# Reviewing a two-helix minibinder against the flagellar motor protein MotB

## The starting design and how it sits

The target is MotB, from an unclassified *Halomonas*. MotB is part of the stator that drives the bacterial flagellar motor.

Target sequence: MLLAVLPARPSVRCCAPIARRNRLPGLAPEPMPEPAPAPAPEFEPVVLDSEVTFAFDSSEIRPAAHRELDQVANTLRENPEMRVRIEGHTDHVGSAAYNEALSQRRADSVRDFLVSRGISQNRMTTIGYGESRPVATNETDEGRAQNRRVEIVNWD

The starting design is a 64-residue minibinder that presents two helices to the target.

Starting binder sequence: SRELSPAEERRARFLRDNLGRTRSVINELRAERDGRSDPRIAGFIRYTEGQARFLTRQLDEMAA

The two are predicted to dock like this:
């Protein structure tokens, strides 16, 4: 009966290839003198799966995505100084210009949802990257699914 | 002439770059329309032209 003894934890941070240490402060703070006080919190990136968020080949937001988007709206409402960029992405199927236009509309639908929840439009900008910024291979179904996404990130 | 803060300068650069990308998408969609008569492409062109106007207004507001 030796169950496999699981060592402690899987790994503290495993993490993501690109995520871990995140994006890390691989940069030192550029200042030479002692730093200024801590800045206001920045918006933590959110990734929305397009298959969950939108109807097929559409920019209409499904009800299943409302809870996660309401959480984004709450964060923005509680932190009035935050600004975000909403980035649409696709896999590589279809023409590049079509994919950029579709991803732009999808990003705009997310923005408009947040506006409907009281977030000022001037705190947000959108961009449709189409297929130009993959985060996974387009050669597998799983990679393409990861590429079909909307990201919400800090807009400085 | 107000000088922009470093954060404002980064935001303005992003908006100008995005306006340039938006204009390139319009040009590519027009080229695709000229080869085919697809009504969905015409709708995307009008929408993307609206996005270019929106980005222009955002840039103008930052210059004020």
């Amino acid at each position: 009966m030796l169950l496999a003894v699981l060592p402690a934890r899987p790994s503290v941070r495993c993490c993501a290839p690109i995520a871990r240490r995140n994006r890390l402060p691989g940069l030192a703070p550029e200042p030479m003198p002692e730093p200024a006080p801590a800045p206001a919190p920045e918006f933590e990136p959110v990734v929305l799966d397009s298959e969950v968020t939108f109807a097929f080949d559409s920019s209409e937001i499904r009800p299943a995505a409302h809870r996660e988007l309401d959480q984004v709206a709450n964060t923005l409402r509680e932190n009035p100084e935050m600004r975000v960029r909403i980035e649409g992405h696709t896999d590589h199927v279809g023409s590049a210009a079509y994919n950029e236009a579709l991803s732009q509309r999808r990003a705009d639908s997310v923005r408009d949802f947040l506006v409907s929840r009281g977030i000022s439009q001037n705190r947000m900008t959108t961009i449709g990257y189409g297929e130009s910024r993959p985060v996974a291979t387009n050669e597998t179904d799983e990679g393409r699914a990861q590429n079909r996404r909307v990201e919400i990130v800090n807009w400085d | 002439s107000r000088e922009l803060s470093p954060a404002e300068e980064r935001r303005a650069r992003f908006l100008r770059d995005n306006l340039g990308r938006t204009r390139s998408v319009i040009n590519e969609l027009r080229a695709e329309r000229d080869g085919r008569s697809d009504p969905r492409i015409a709708g995307f062109i009008r929408y993307t032209e609206g996005q270019a106007r929106f980005l222009t207004r955002q840039l103008d507001e930052m210059a004020a």

Nothing here is measured: the structures are computed, and every reported effect rests on how a structure prediction model rates the interface.

In the starting model, helix 1 of the binder supplies most of the polar contacts. Its Arg10 pairs with target Asp156, Asn18 hydrogen-bonds to the backbone of target Thr126, Arg21 forms a salt bridge with target Glu100, and Glu32 hydrogen-bonds to target Ser95. Between them, binder Phe14, Val25 and Leu29 make closer-packed contacts. Helix 2 lies along the target helix that carries Tyr98, Ala101, Arg105 and Asp108, using Phe44, Tyr47 and Gln51.

Each mutant below is compared with the parent, meaning the best design so far.

## p.Phe44Leu/p.Gln51Arg

Both replacements are in helix 2. In the parent, Phe44 covers target Tyr98, Ala101, Leu102 and Arg105, while Gln51 lies against target Gln104.

In the p.Phe44Leu/p.Gln51Arg mutant, recognition of the target is predicted to be better, and it becomes the parent. Leu44 keeps its contacts except the one with Arg105. Arg51 stays against Gln104 and adds a salt bridge with target Asp108, a likely benefit given the opposite charges. The two effects cannot be separated.

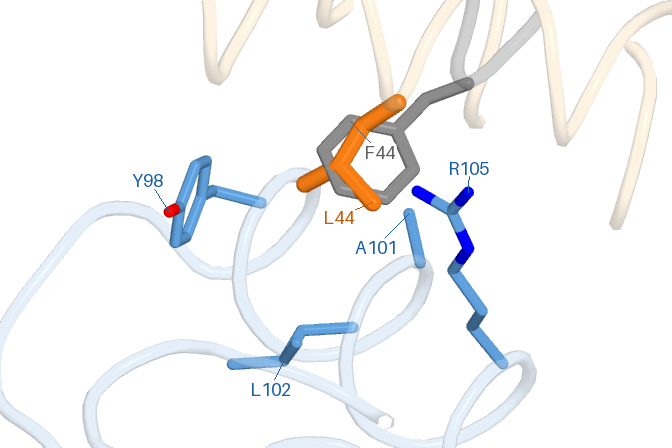
p.Phe44Leu beside target residues Tyr98, Ala101, Leu102 and Arg105, with the old side chain in gray, the new one in orange and the target in blue. Dashes in these pictures mark polar contacts in a single prediction; the text goes by what most predictions agree on, which may be fewer bonds.

## p.Arg21Lys/p.Glu32Leu

Both positions are in helix 1. Arg21 holds a salt bridge with target Glu100, and Glu32 hydrogen-bonds to target Ser95.

So here's the deal with the p.Arg21Lys/p.Glu32Leu mutant: it is predicted to bind the target far worse, and the parent stays. The model no longer places the binder reliably, so new contacts cannot be read. Lysine keeps the positive charge, but leucine cannot replace the hydrogen bond to Ser95, which may be part of the problem.

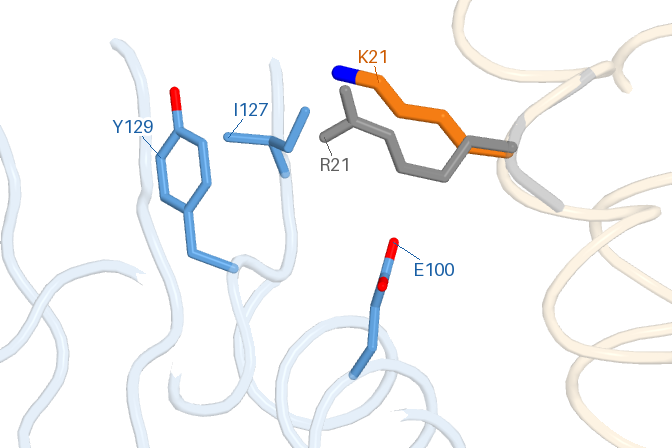
p.Arg21Lys laid onto the parent's pose, near target residues Glu100, Ile127 and Tyr129.

## p.Asn18Gln

Asn18, in helix 1, now makes only slight contact with target Ile127.

When you put p.Asn18Gln into the binder, predicted affinity for the target rises, and the mutant becomes the parent. Gln18 touches target Gln104 as well as Ile127, both lightly. The longer side chain probably helps by reaching further while staying polar. As the only replacement, it can take the credit.

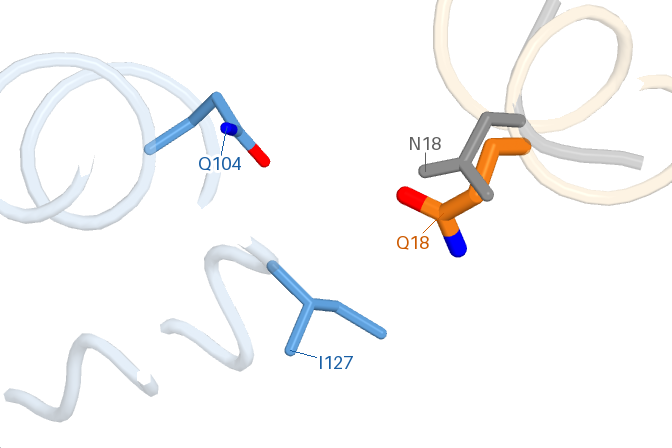
p.Asn18Gln beside target residues Gln104 and Ile127.

## p.Arg11Glu/p.Thr48Asp

Arg11, in helix 1, grazes target Trp155. Thr48, in helix 2, has a similarly light contact with target Ala101.

What is modeled in this case is p.Arg11Glu/p.Thr48Asp, and it appears to impair predicted binding severely; the parent stays. Glu11 finds no lasting contact, Asp48 still only brushes Ala101, and binder Arg40 loses its contact with target Tyr98. A charged group beside nonpolar Ala101 may be unfavorable, but the pair does not show which replacement does the harm.

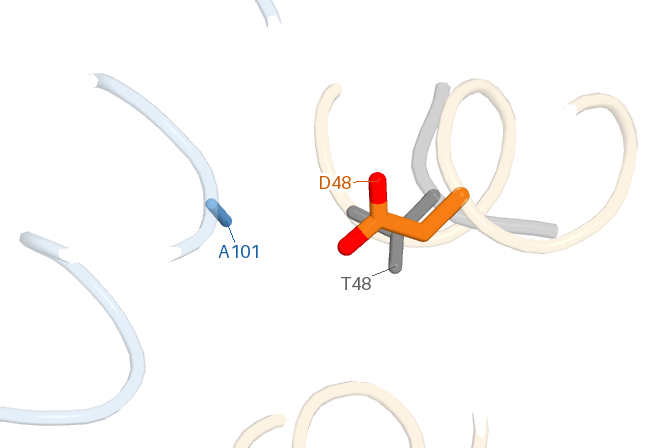
p.Thr48Asp beside target residue Ala101.

## p.Arg11Glu/p.Arg51His

Position 11 again goes from arginine to glutamate, this time alongside a change at 51, where Arg51 hydrogen-bonds to target Gln104 and lies against it.

For the binder carrying p.Arg11Glu/p.Arg51His, the predicted association with the target is favored over the parent, and the mutant takes its place. Glu11 now rests against Trp155, and His51 keeps both contacts with Gln104. Binder Gln18 gains hydrogen bonds to Gln104 and to the backbone of Thr126. These added polar contacts may explain the gain, though neither replacement can claim it alone.

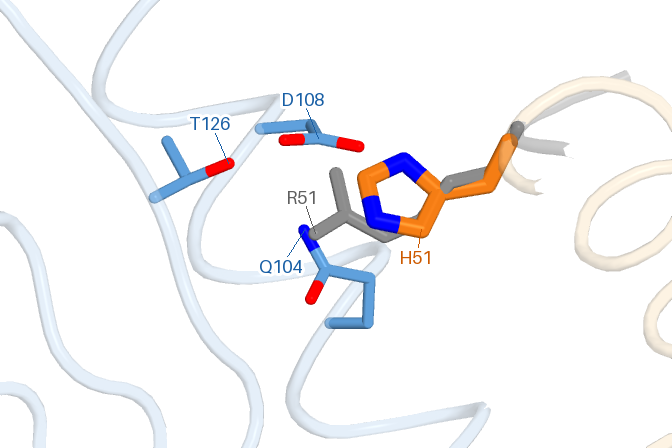
p.Arg51His beside target residues Gln104, Asp108 and Thr126.

## p.Tyr47His/p.Thr48Met

These neighbors are in helix 2. Tyr47 lies against target Arg105 and Asp108 and hydrogen-bonds to Asp108; Thr48 only grazes Ala101.

In the p.Tyr47His/p.Thr48Met mutant, recognition of the target is predicted to be about the same, and the parent is kept. His47 preserves the listed contacts of Tyr47. Met48 settles against Ala101 and Gln104, and Leu44 reaches Arg105, but Gln18 loses its hydrogen bond to Gln104. The larger nonpolar side chain at 48 may offset a cost elsewhere.

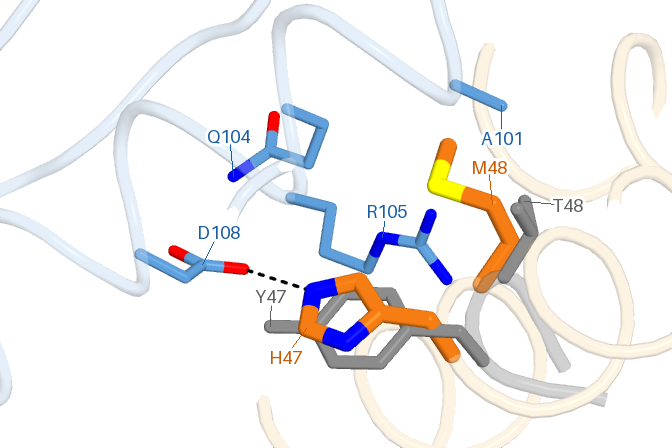
p.Tyr47His/p.Thr48Met beside target residues Ala101, Gln104, Arg105 and Asp108.

## p.Tyr47His/p.Thr56Gln

The same histidine is now paired with a change at Thr56, a helix 2 residue with no lasting target contact.

So here's the deal with the p.Tyr47His/p.Thr56Gln mutant: it is predicted to bind the target far worse, and the parent stays. His47 again keeps its contacts with Arg105 and Asp108, Gln56 touches nothing steadily, and Gln18 again loses its bond to Gln104. These contacts do not explain so large a fall.

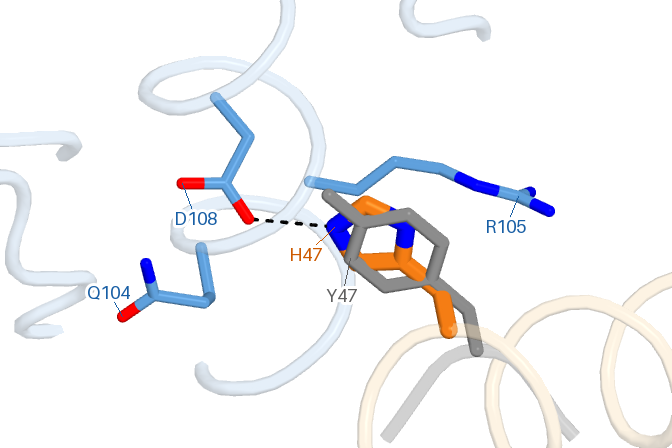
p.Tyr47His beside target residues Gln104, Arg105 and Asp108, from the mutant that also carries p.Thr56Gln.

## p.Asp17Glu/p.Thr48Met

Asp17, in helix 1, has no steady target contact, and Thr48 grazes Ala101.

When you put p.Asp17Glu/p.Thr48Met into the binder, predicted affinity for the target holds at about the parent's level, and the mutant is not carried forward. Glu17 remains without a contact. Met48 again covers Ala101 and Gln104, while Gln18 and His51 both lose hydrogen bonds to Gln104. Nonpolar contact gained may roughly balance polar contact lost.

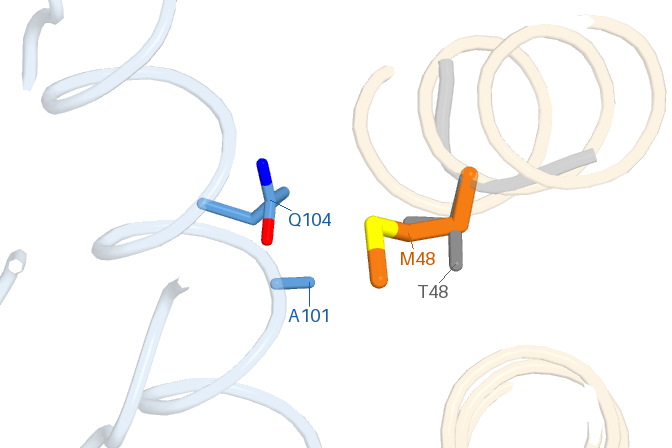
p.Thr48Met beside target residues Ala101 and Gln104.

## p.Arg21Glu/p.Glu32Pro

This pair returns to the helix 1 residues that bond with target Glu100 and Ser95.

What is modeled in this case is p.Arg21Glu/p.Glu32Pro, and it appears to impair predicted binding severely; the parent stays. The binder's placement is again unreliable. Glu21 would set a negative charge against Glu100, a probable source of repulsion, but the proline may contribute too.

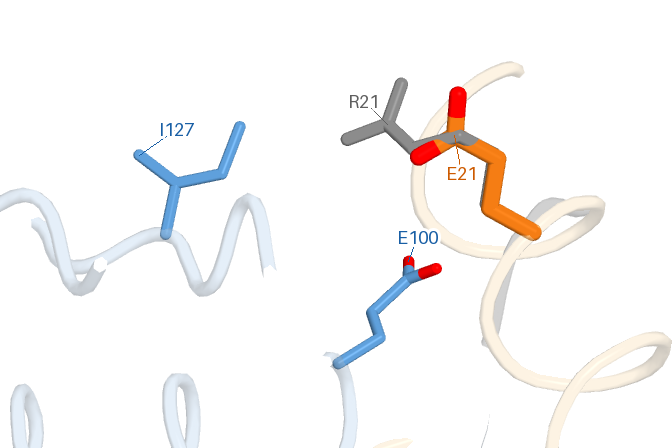
p.Arg21Glu near target residues Glu100 and Ile127.

## p.Tyr47His alone

Here the histidine is tested without a partner, replacing the tyrosine that contacts Arg105 and Asp108.

For the binder carrying p.Tyr47His, the predicted association with the target is strongly disfavored relative to the parent, which stays. His47 keeps every listed contact of its own, while Gln18 loses its hydrogen bond to Gln104 and its contact with Ile127. The contacts at 47 therefore do not explain the loss. Set beside the Met48 pair, the result suggests that methionine was compensating for the histidine.

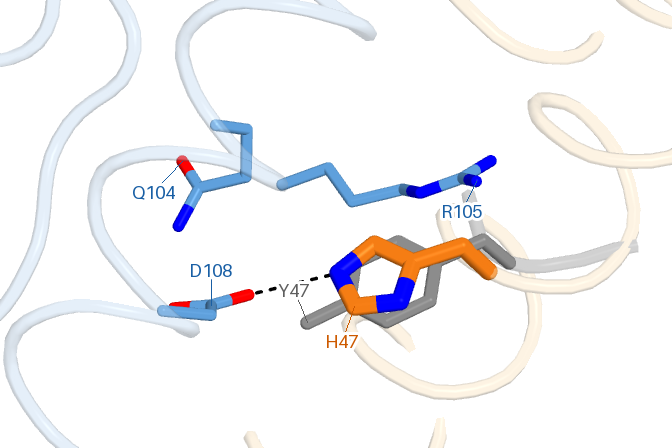
p.Tyr47His, as a lone replacement, beside target residues Gln104, Arg105 and Asp108.

## p.Val25Ile/p.Tyr47Lys

Val25, in helix 1, lies against target Ala97 and Glu100. Tyr47 keeps its place by Arg105 and Asp108.

In the p.Val25Ile/p.Tyr47Lys mutant, recognition of the target is predicted to be far poorer, and the parent stays. No dependable arrangement emerges. Lys47 would bring a positive charge near Arg105, which may repel it, but the effect of Ile25 cannot be separated out.

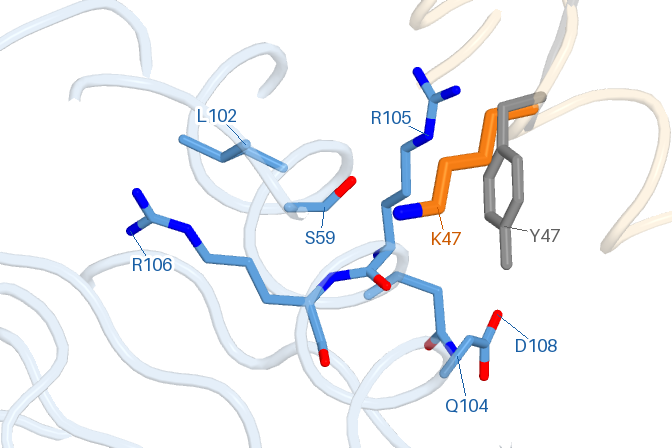
p.Tyr47Lys laid onto the parent's pose, near target residues Ser59, Leu102, Gln104, Arg105, Arg106 and Asp108.

## p.Glu32Leu/p.His51Phe

Glu32 hydrogen-bonds to target Ser95, and His51 does the same with target Gln104.

So here's the deal with the p.Glu32Leu/p.His51Phe mutant: it is predicted to bind the target far worse, and the parent stays. The model cannot settle the binder's position. Neither new side chain can form a hydrogen bond, so the likely cost is two polar contacts at once.

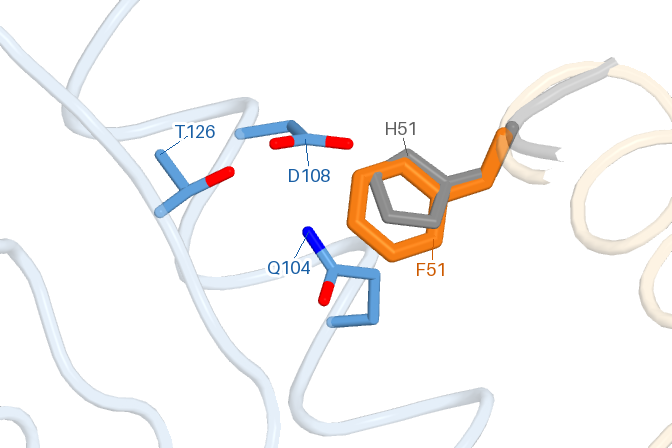
p.His51Phe laid onto the parent's pose, near target residues Gln104, Asp108 and Thr126.

## p.Ser37Pro/p.Leu44Met

Ser37 is in the loop between the helices and makes no steady target contact. Leu44 lies against target Tyr98 and Ala101.

When you put p.Ser37Pro/p.Leu44Met into the binder, predicted affinity for the target rises, and the mutant becomes the parent. Met44 keeps both contacts and adds Leu102, although binder Ile41 loses Tyr98. The long, nonpolar methionine plausibly suits this surface, but proline's share is unknown.

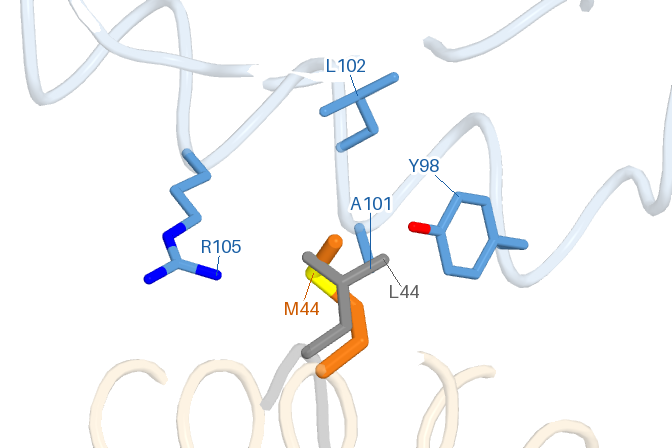
p.Leu44Met beside target residues Tyr98, Ala101, Leu102 and Arg105.

## p.Val25Ala/p.Glu28Leu

Both positions are in helix 1. Val25 touches Ala97 and Glu100, and Glu28 touches Ala97.

What is modeled in this case is p.Val25Ala/p.Glu28Leu, and it appears to impair predicted binding severely; the parent stays. The binder has no reliable placement. Alanine's smaller side chain probably gives up contact at 25, though the leucine may also matter.

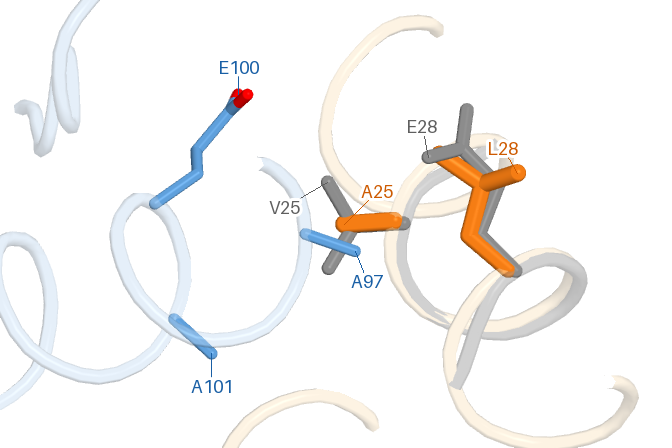
p.Val25Ala/p.Glu28Leu laid onto the parent's pose, near target residues Ala97, Glu100 and Ala101.

## p.Tyr47His in the Met44 parent

The lone histidine is tried again, now with Pro37 and Met44 in the background. Tyr47 still contacts Arg105 and Asp108.

For the binder carrying p.Tyr47His, the predicted association with the target is again strongly disfavored relative to the parent, which stays. This time the model gives no trustworthy placement, so the contacts offer no reason. The newer background does not rescue the replacement.

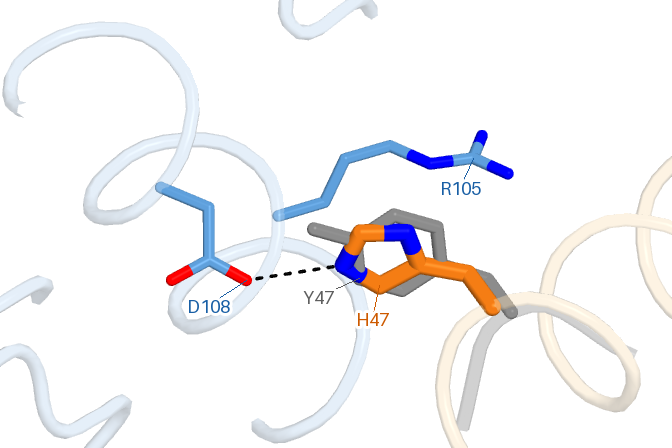
p.Tyr47His in the Met44 background, near target residues Arg105 and Asp108.

## p.Leu29Phe/p.Tyr47Ala

Leu29, in helix 1, lies against target Ala97 and Tyr98; Tyr47 holds its usual contacts.

In the p.Leu29Phe/p.Tyr47Ala mutant, recognition of the target is predicted to be far poorer, and the parent stays. The pose is unreliable once more. Ala47 has neither the ring nor the hydroxyl of tyrosine, a likely loss, but bulkier Phe29 could also be at fault.

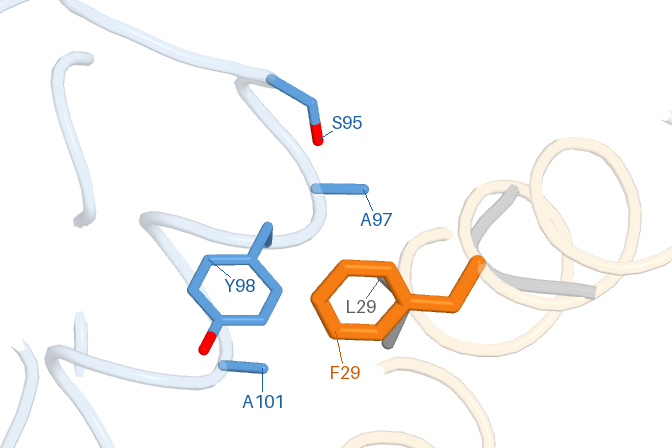
p.Leu29Phe laid onto the parent's pose, near target residues Ser95, Ala97, Tyr98 and Ala101.

## The best design

The best design is the p.Ser37Pro/p.Leu44Met mutant, which carries Glu11, Gln18, Pro37, Met44 and His51. It is predicted to be far better than the starting design.

Final binder sequence: SRELSPAEEREARFLRDQLGRTRSVINELRAERDGRPDPRIAGMIRYTEGHARFLTRQLDEMAA

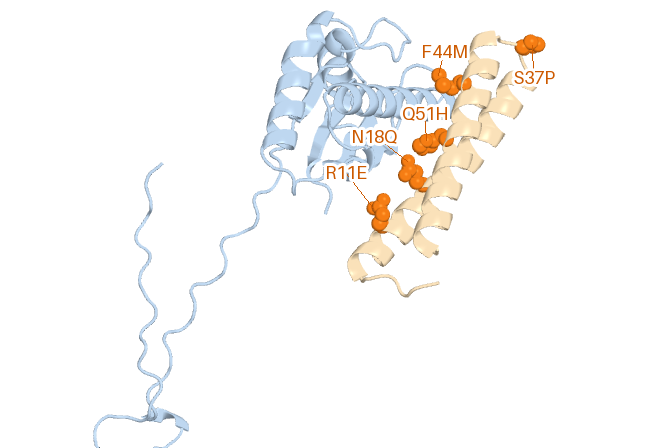
The whole final complex, with the target in pale blue, the binder in pale orange and the side chains that differ from the start shown as orange spheres.

## What this target wants from a binder

The predictions favor a helix 1 that keeps Arg21 opposite target Glu100 and Glu32 at target Ser95. Every mutant that alters either residue fares far worse, though always with a second replacement present. Position 18 favors a long polar side chain: glutamine improves on asparagine by itself. Val25 and Leu29 are best left as compact nonpolar residues, a cautious lesson because their changes were also paired.

On helix 2, Tyr47 is the clearest requirement. Histidine alone is strongly disfavored in two backgrounds, even when its contacts look unchanged. Position 44 favors a flexible nonpolar side chain beside Tyr98, Ala101 and Leu102, and position 51 a polar one that can bond with Gln104; both readings come from paired replacements. Methionine at 48 appears tolerable and may offset losses elsewhere.

The predictions advise against negative charge facing Glu100, positive charge beside Arg105, and nonpolar replacements for residues that hydrogen-bond to the target. Glutamate at 11 remains uncertain, since it appears in both a better pair and a far worse one.